Antibody Recognition of Pseudomonas Thioredoxin 1

The target was thioredoxin 1 from Pseudomonas: MAIIEASDEVFTKEVLQASTPVVVEFSKPGVNKYPDPKDGTVMEQANNSSRMNEILDALSVDYGDRVKFVRIDLDSNPESAKLCGIAEAPALFFIQRAPEFHLKFWIKKRIDAMLE

The starting antibody Fv had heavy (HC) and light (LC) chains, each numbered sequentially: VH: QVQLVQSGAEVKKPGSSVKVSCKASGGNFNTLDIGWVRQAPGQGLEWVGSVVVLLDKPNYARKFQGRVTITADKSSNIAYMELTSLRFEDTAVYYCAREPNDDNFVNLDGGFGELGVWGQGTTVTVSS VL: QSALTQPPSASGSPGQSVTISCTGTYNDIEFGDFVSWYQQHAGKVPKLMIFEANKRPSGVPDRFSGSKSGNTASLTVSGLQAEDEADYYCSSLDLKENVPVFGGGTKLTVL

Structure prediction before any mutation:
Amino acid sequence: MAIIEASDEVFTKEVLQASTPVVVEFSKPGVNKYPDPKDGTVMEQANNSSRMNEILDALSVDYGDRVKFVRIDLDSNPESAKLCGIAEAPALFFIQRAPEFHLKFWIKKRIDAMLE
Amino acid sequence: QVQLVQSGAEVKKPGSSVKVSCKASGGNFNTLDIGWVRQAPGQGLEWVGSVVVLLDKPNYARKFQGRVTITADKSSNIAYMELTSLRFEDTAVYYCAREPNDDNFVNLDGGFGELGVWGQGTTVTVSS
Amino acid sequence: QSALTQPPSASGSPGQSVTISCTGTYNDIEFGDFVSWYQQHAGKVPKLMIFEANKRPSGVPDRFSGSKSGNTASLTVSGLQAEDEADYYCSSLDLKENVPVFGGGTKLTVL
């Protein structure tokens, strides 16, 4: 299932009222800029939020309908960030229903493996 | 570290109400499932109910349904338990407690009642 | 009705082992994984000693162990010490009512 791009306005509907476990990503995608050591020109590299976006896009396909993946822009959605206790990106917030699935453990394990 | 600090002792008359507070410090209050357990003098532990803080969603033991209200105030990090129509047998120490959990994880159906962190207790005495 | 039954008392001498039982009325323990045990010294708050039937929180000595078989959970305290004298409560999720329930408690005396 594709990742849901969400906001403060739809947080309750898309996250709190979801019928499946939810992985919420708070993201601030962009680029890091630094000088090229050879000639001092500006180089750009995708930041950690952009890299996490790619990982979660892949995981959302793997999990399909079993886990809902929701992406929230950190800077534009202060109420969702405050509710989840999130101050910086990238960050994940895990929501489980019923004890039959160890959501945070398995998602985190897969993310760590993909970052290697 | 994580602490639960409860309001002070209360002496109440039969038929009145009591509201006990439980302030959480440390961690993310919104991820907590705050449980309430009581213990009458010389007696065992008894489950009263709980609240899933993120949803302000209570779950009450059948014995207390209709007399207890359990709530959470996210702005102050305080959970409350209110018991109404007090009887002599409601005299007890009332504890708030929670499961150990991560700051970025919540179970919306509540926890499993494996209470690793306890408040200090609030003595409620019902006497005429 | 989903009471957990514990013996009201147990005793042992220093260095011995003692086992406290906790039996469910309905298959709460047999089909549930969330049995916990609490230690309570007189005048003190309860302390979680065992969770998920057989796991110990950090800081709990390994002489405290938990197990379950059928609809009975057990807490074993080996190498008894004087400070183990306390009340012990089991707890499980009542699968019928979907709320936790406590056993009646066991007073452990160290002779």

All structures and outcomes were computed, and none was confirmed by experiment.

HC Leu54Tyr/Phe105Asn/Asn107Leu/Phe112Ile likely made the antibody a far looser binder than the starting design. The candidate could not be placed reliably on the target. HC Phe105 had rested against target Phe94, Gln96 and Lys104, and HC Leu54 against target Leu16 and Leu83. Added polarity at either position may have hurt, although no edit was isolated. The start remained the working design.

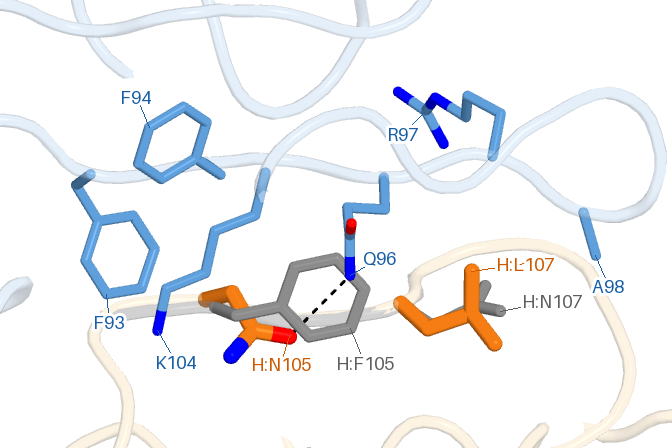
HC Phe105Asn/Asn107Leu near target Phe94, Gln96 and Lys104, with old side chains gray, new ones orange and target residues blue. Dashes in these pictures mark polar contacts in a single prediction; only those that persist from model to model count as bonds in the text.

HC Asn104Arg/Val106Gly brought a predicted loss in affinity. Both original residues had hydrogen-bonded, backbone to backbone, with a target strand and leaned on its Phe93. Arginine may have been too long, while glycine removed a nonpolar side chain and added flexibility. No dependable complex emerged to distinguish these explanations.

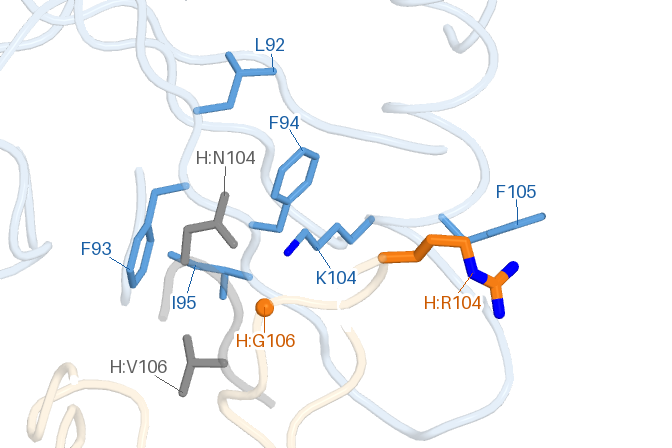
HC Asn104Arg/Val106Gly laid onto the earlier pose, beside target Leu92, Phe93, Phe94 and Ile95.

Carrying HC Asn28Lys/Asn104Asp, the antibody was probably a weaker binder than the working design. Its placement was uncertain. HC Asn28 had hydrogen-bonded to the backbone of target Cys84, and HC Asn104 to that of target Leu92. An aspartate side chain cannot donate a hydrogen bond as asparagine does, which offered one possible cause.

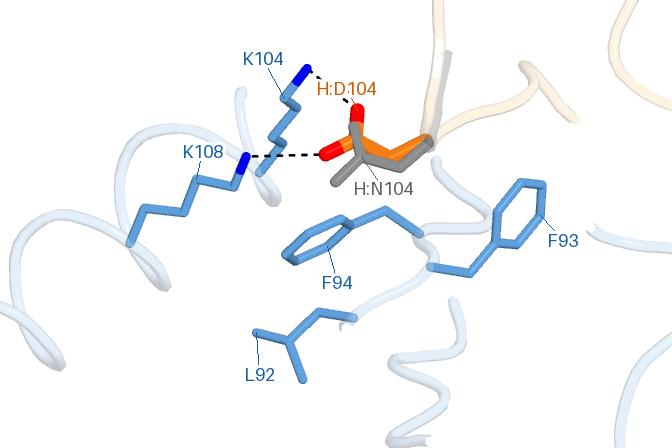
HC Asn104Asp beside target Leu92, Phe93, Phe94 and Lys104.

In the prediction, HC Val106Asp seemed to bind far less strongly than the working design. Valine had lain against target Phe93 and Ile95 while its backbone paired with target Phe94 and Gln96. With aspartate, no convincing binding mode was found, plausibly because burying a charge on this nonpolar surface was costly.

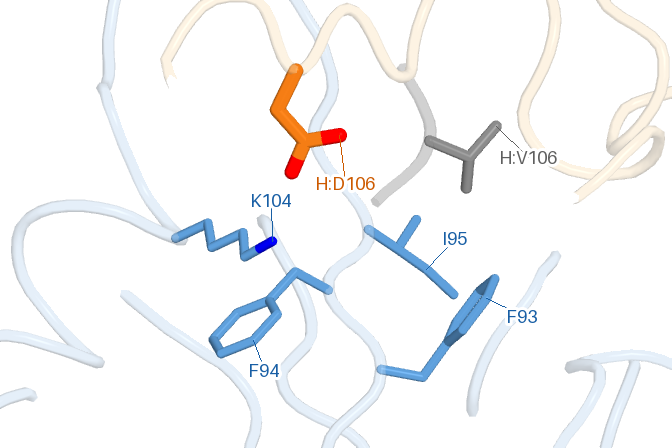
HC Val106Asp laid onto the earlier pose, beside target Phe93, Phe94 and Ile95.

HC Leu32Asp/Phe105Trp/Phe112Leu with LC Asn98Ile was predicted to tighten binding. HC Leu112 met target Phe101, whereas phenylalanine had met target Pro99. LC Ile98 reached target Ala98, where asparagine had made no lasting contact. HC Trp105 still touched target Phe94 and Lys104 but no longer Gln96, which gained a hydrogen bond from HC Asn107. HC residue 32 had no stable contact before or after. Better nonpolar contact with the target's loop may have helped, but no single edit could be credited. This candidate became the working design.

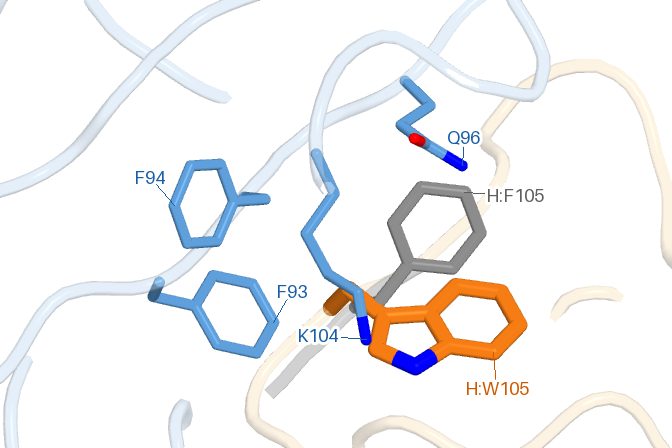
HC Phe105Trp beside target Phe94, Gln96 and Lys104.

For HC Val106Ile/Asp109Tyr, the computed result was a large loss in affinity. HC Asp109 had formed a salt bridge with target Arg97 and a hydrogen bond to the backbone of target Ala98. Tyrosine lay along the same loop but supplied neither, which probably contributed. HC Ile106 preserved the backbone pairing and added contact with target Ile95.

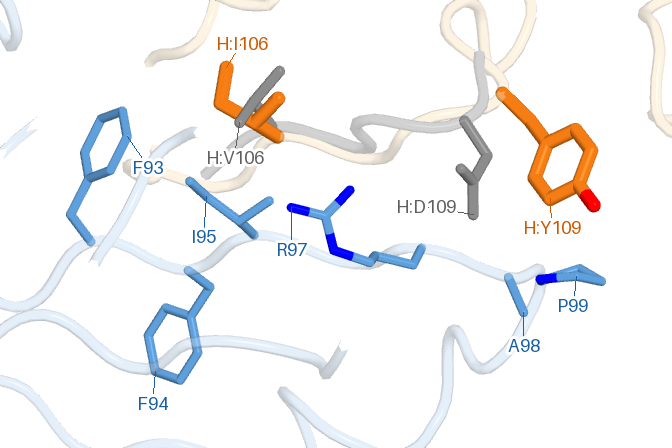
HC Val106Ile/Asp109Tyr beside target Phe93, Ile95, Arg97 and Ala98.

With HC Val106Ile alone, the antibody was expected to be a weaker binder than the working design. Like valine, isoleucine touched target Phe93 and paired with the strand, but HC Asn28 and HC Lys74 lost contacts with target Leu83. The extra bulk may have shifted the fit. The setback was smaller than in the preceding candidate, suggesting that HC Asp109Tyr had carried its own cost.

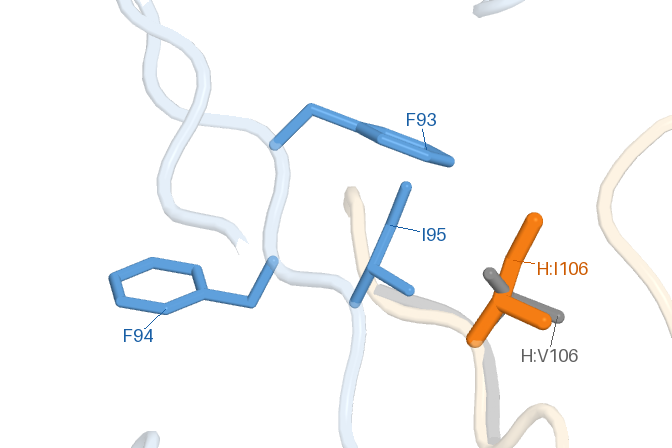
HC Val106Ile beside target Phe93, Phe94 and Ile95.

As modelled, HC Leu54Phe/Val106Ile appeared to bind less strongly than the working design. HC Phe54 kept leucine's contacts with target Leu16 and Leu83 and also reached target Phe11, Cys84 and Phe93. However, the same HC Asn28 and HC Lys74 contacts disappeared, as did the salt bridge from HC Asp109 to target Arg97. Since HC Val106Ile had been unfavorable alone, the loss could not be pinned on the new ring.

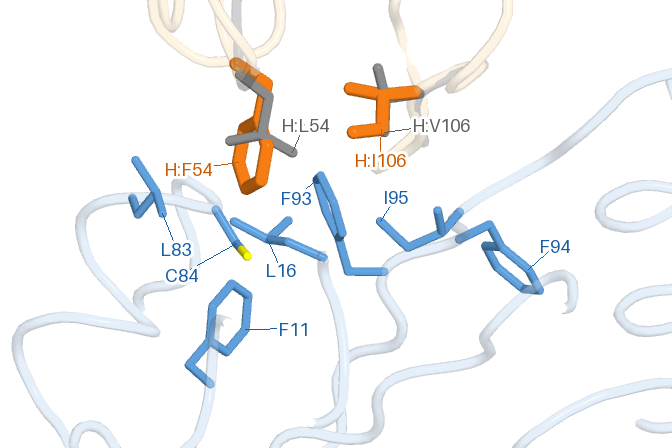
HC Leu54Phe/Val106Ile among target Phe11, Leu16, Leu83, Phe93 and Ile95.

HC Leu55Ala likely made the antibody a tighter binder in the model. Alanine gave up leucine's contact with target Leu16, while neighboring HC Leu54 gained one with target Phe93. Trimming one side chain may have let the next settle further into the hydrophobic patch. The edit was carried into the working design.

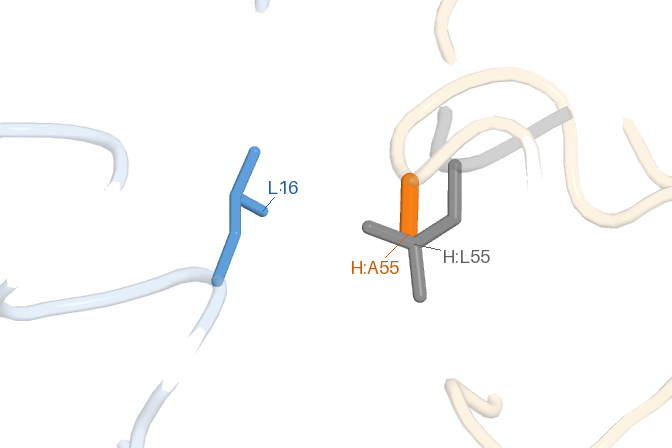
HC Leu55Ala beside target Leu16.

HC Asn30Trp with LC Leu93Phe gave a steep fall in predicted affinity. HC Trp30 lay against target Lys82 and Leu83 but lacked asparagine's hydrogen bond to the backbone of the latter, and HC Lys74 also lost its contact there. LC residue 93 touched target Phe101 before and after. The missing hydrogen bond or the bulk of either ring could have been responsible.

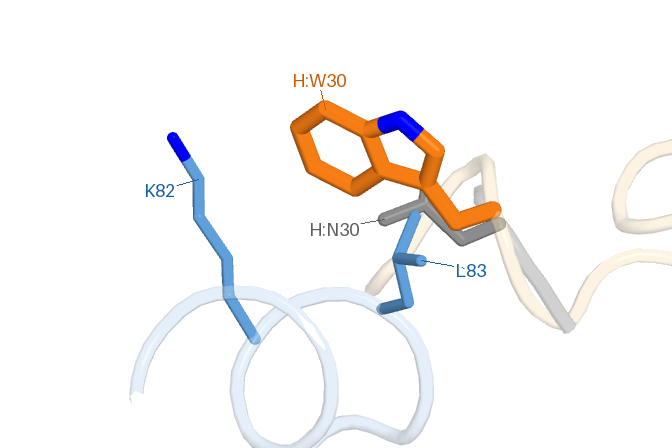
HC Asn30Trp beside target Lys82 and Leu83.

Carrying HC Leu54Phe/Trp105Phe, the antibody was predicted to be a stronger binder than the working design. HC Phe54 retained contacts with target Leu16, Leu83 and Phe93 and extended to target Phe11, Cys84 and Ile95. HC residue 105, restored to phenylalanine, kept target Phe94 and Lys104 as partners. Fuller coverage of the hydrophobic patch, now alongside HC Ala55 and HC Val106, was a plausible cause, although the edits were not separated. Both entered the working design.

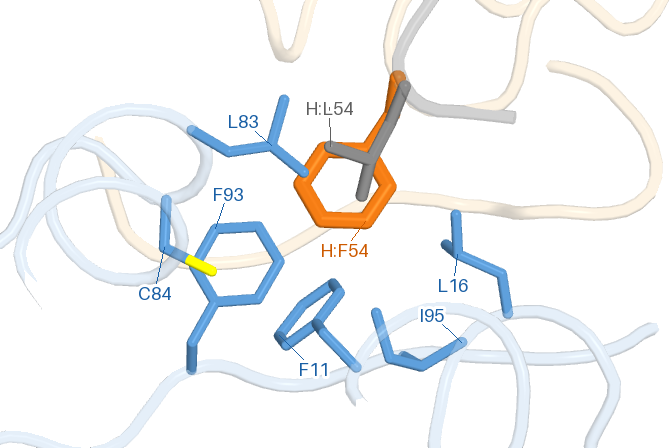
HC Leu54Phe among target Phe11, Leu16, Leu83, Cys84, Phe93 and Ile95.

The LC Leu93Tyr candidate seemed, by computation, to bind less strongly than the working design. Tyrosine touched target Phe101 just as leucine had, so the ring gained no new partner. Elsewhere, HC Asp103 exchanged its salt bridge with target Lys104 for a backbone hydrogen bond, perhaps reflecting an unfavorable shift.

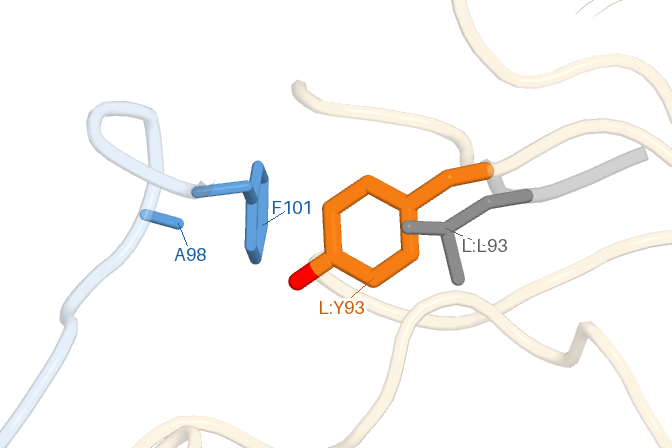
LC Leu93Tyr beside target Ala98 and Phe101.

HC Asp103Tyr was expected to make the antibody a much looser binder. The salt bridge to target Lys104 vanished, and tyrosine only grazed target Cys84 and Phe93. The edit apparently surrendered a useful charge pair for almost no packing.

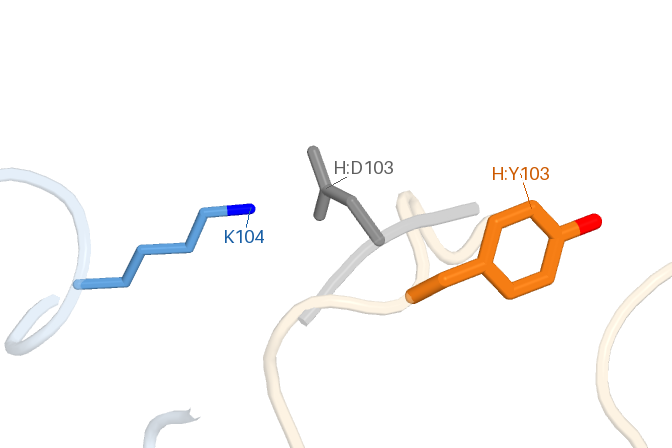
HC Asp103Tyr beside target Lys104.

HC Asn28Val/Asn30Trp/Leu108Asp/Gly110Ile produced a large computed loss in affinity, with no trustworthy arrangement of the complex. HC Leu108 had nestled against target Leu16, Ile95 and Arg97, a largely nonpolar setting that probably suited aspartate poorly. HC Asn30 had hydrogen-bonded to the backbone of target Lys82 and Leu83, whereas HC Asn28 and HC Gly110 had been peripheral. The individual costs remained unresolved.

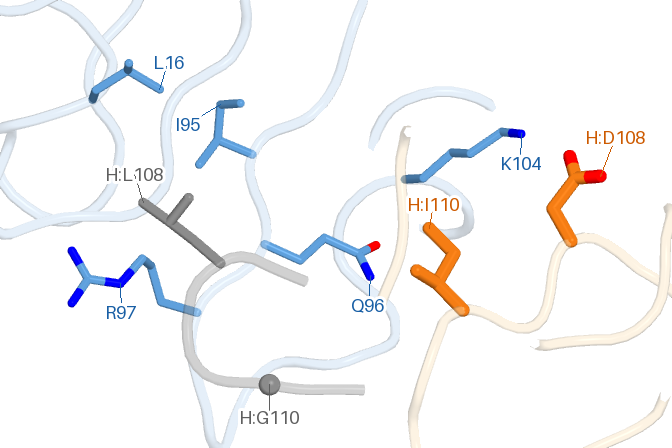
HC Leu108Asp/Gly110Ile laid onto the earlier pose, near target Leu16, Ile95, Gln96 and Arg97.

With HC Asn30Glu/Asn107Ser, the antibody was predicted to be a far weaker binder than the working design, and its position on the target was unclear. HC Asn107 had hydrogen-bonded to target Gln96 and touched target Phe101, and serine may have been too short to do the same. The HC Glu30 side chain could not donate hydrogen bonds to the target backbone. Either change might have accounted for the result.

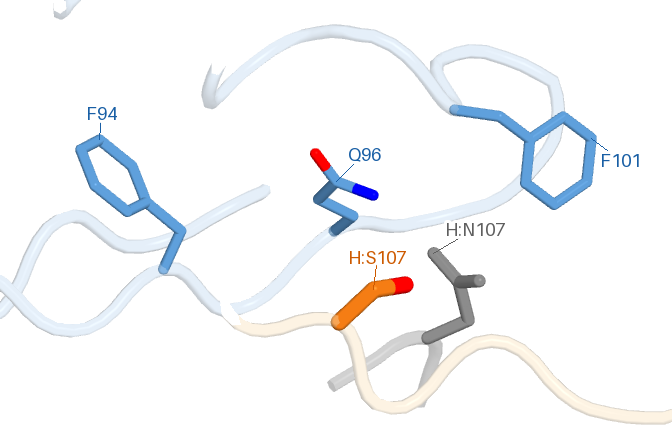
HC Asn107Ser laid onto the earlier pose, near target Phe94, Gln96 and Phe101.

The best design overall, predicted to bind far better than the start, carried HC Leu32Asp/Leu54Phe/Leu55Ala/Phe112Leu and LC Asn98Ile: VH: QVQLVQSGAEVKKPGSSVKVSCKASGGNFNTDDIGWVRQAPGQGLEWVGSVVVFADKPNYARKFQGRVTITADKSSNIAYMELTSLRFEDTAVYYCAREPNDDNFVNLDGGLGELGVWGQGTTVTVSS VL: QSALTQPPSASGSPGQSVTISCTGTYNDIEFGDFVSWYQQHAGKVPKLMIFEANKRPSGVPDRFSGSKSGNTASLTVSGLQAEDEADYYCSSLDLKEIVPVFGGGTKLTVL

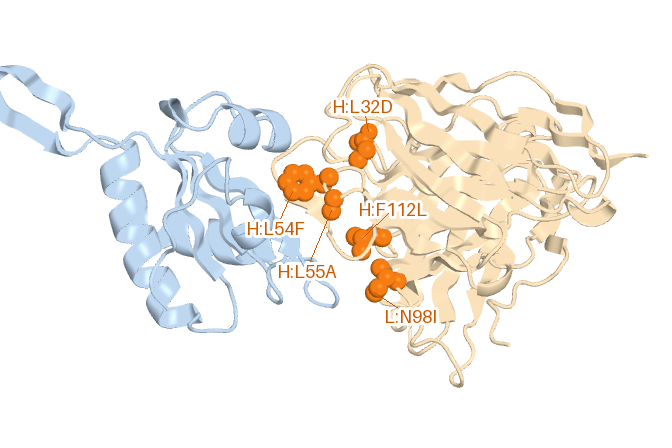
The final complex, with the target pale blue, the antibody pale orange and side chains that differ from the start as orange spheres.

The predictions favored a binder whose third HC hypervariable loop paired with the backbone of target Phe94 and Gln96 through HC Asn104, Val106 and Leu108. Valine was preferred at HC 106 over both a charged and a larger side chain. The hydrophobic patch around target Leu16, Leu83, Phe93 and Ile95 was best served by phenylalanine at HC 54, a small neighbor at HC 55 and leucine at HC 108. An aromatic ring at HC 105 covered target Phe94, while aliphatic side chains at HC 112, LC 93 and LC 98 met target Phe101 or Ala98.

Around this core, the predictions favored keeping HC Asp103 and Asp109 opposite target Lys104 and Arg97, and asparagines at HC 30 and 107 for hydrogen bonding. They argued against charge at HC 104, 106 or 108, and against aromatic rings at HC 30, 103 or 109 or at LC 93. Only the preferences at HC 55, 103 and 106 and at LC 93 rested on single edits, and the others were inferred from combinations.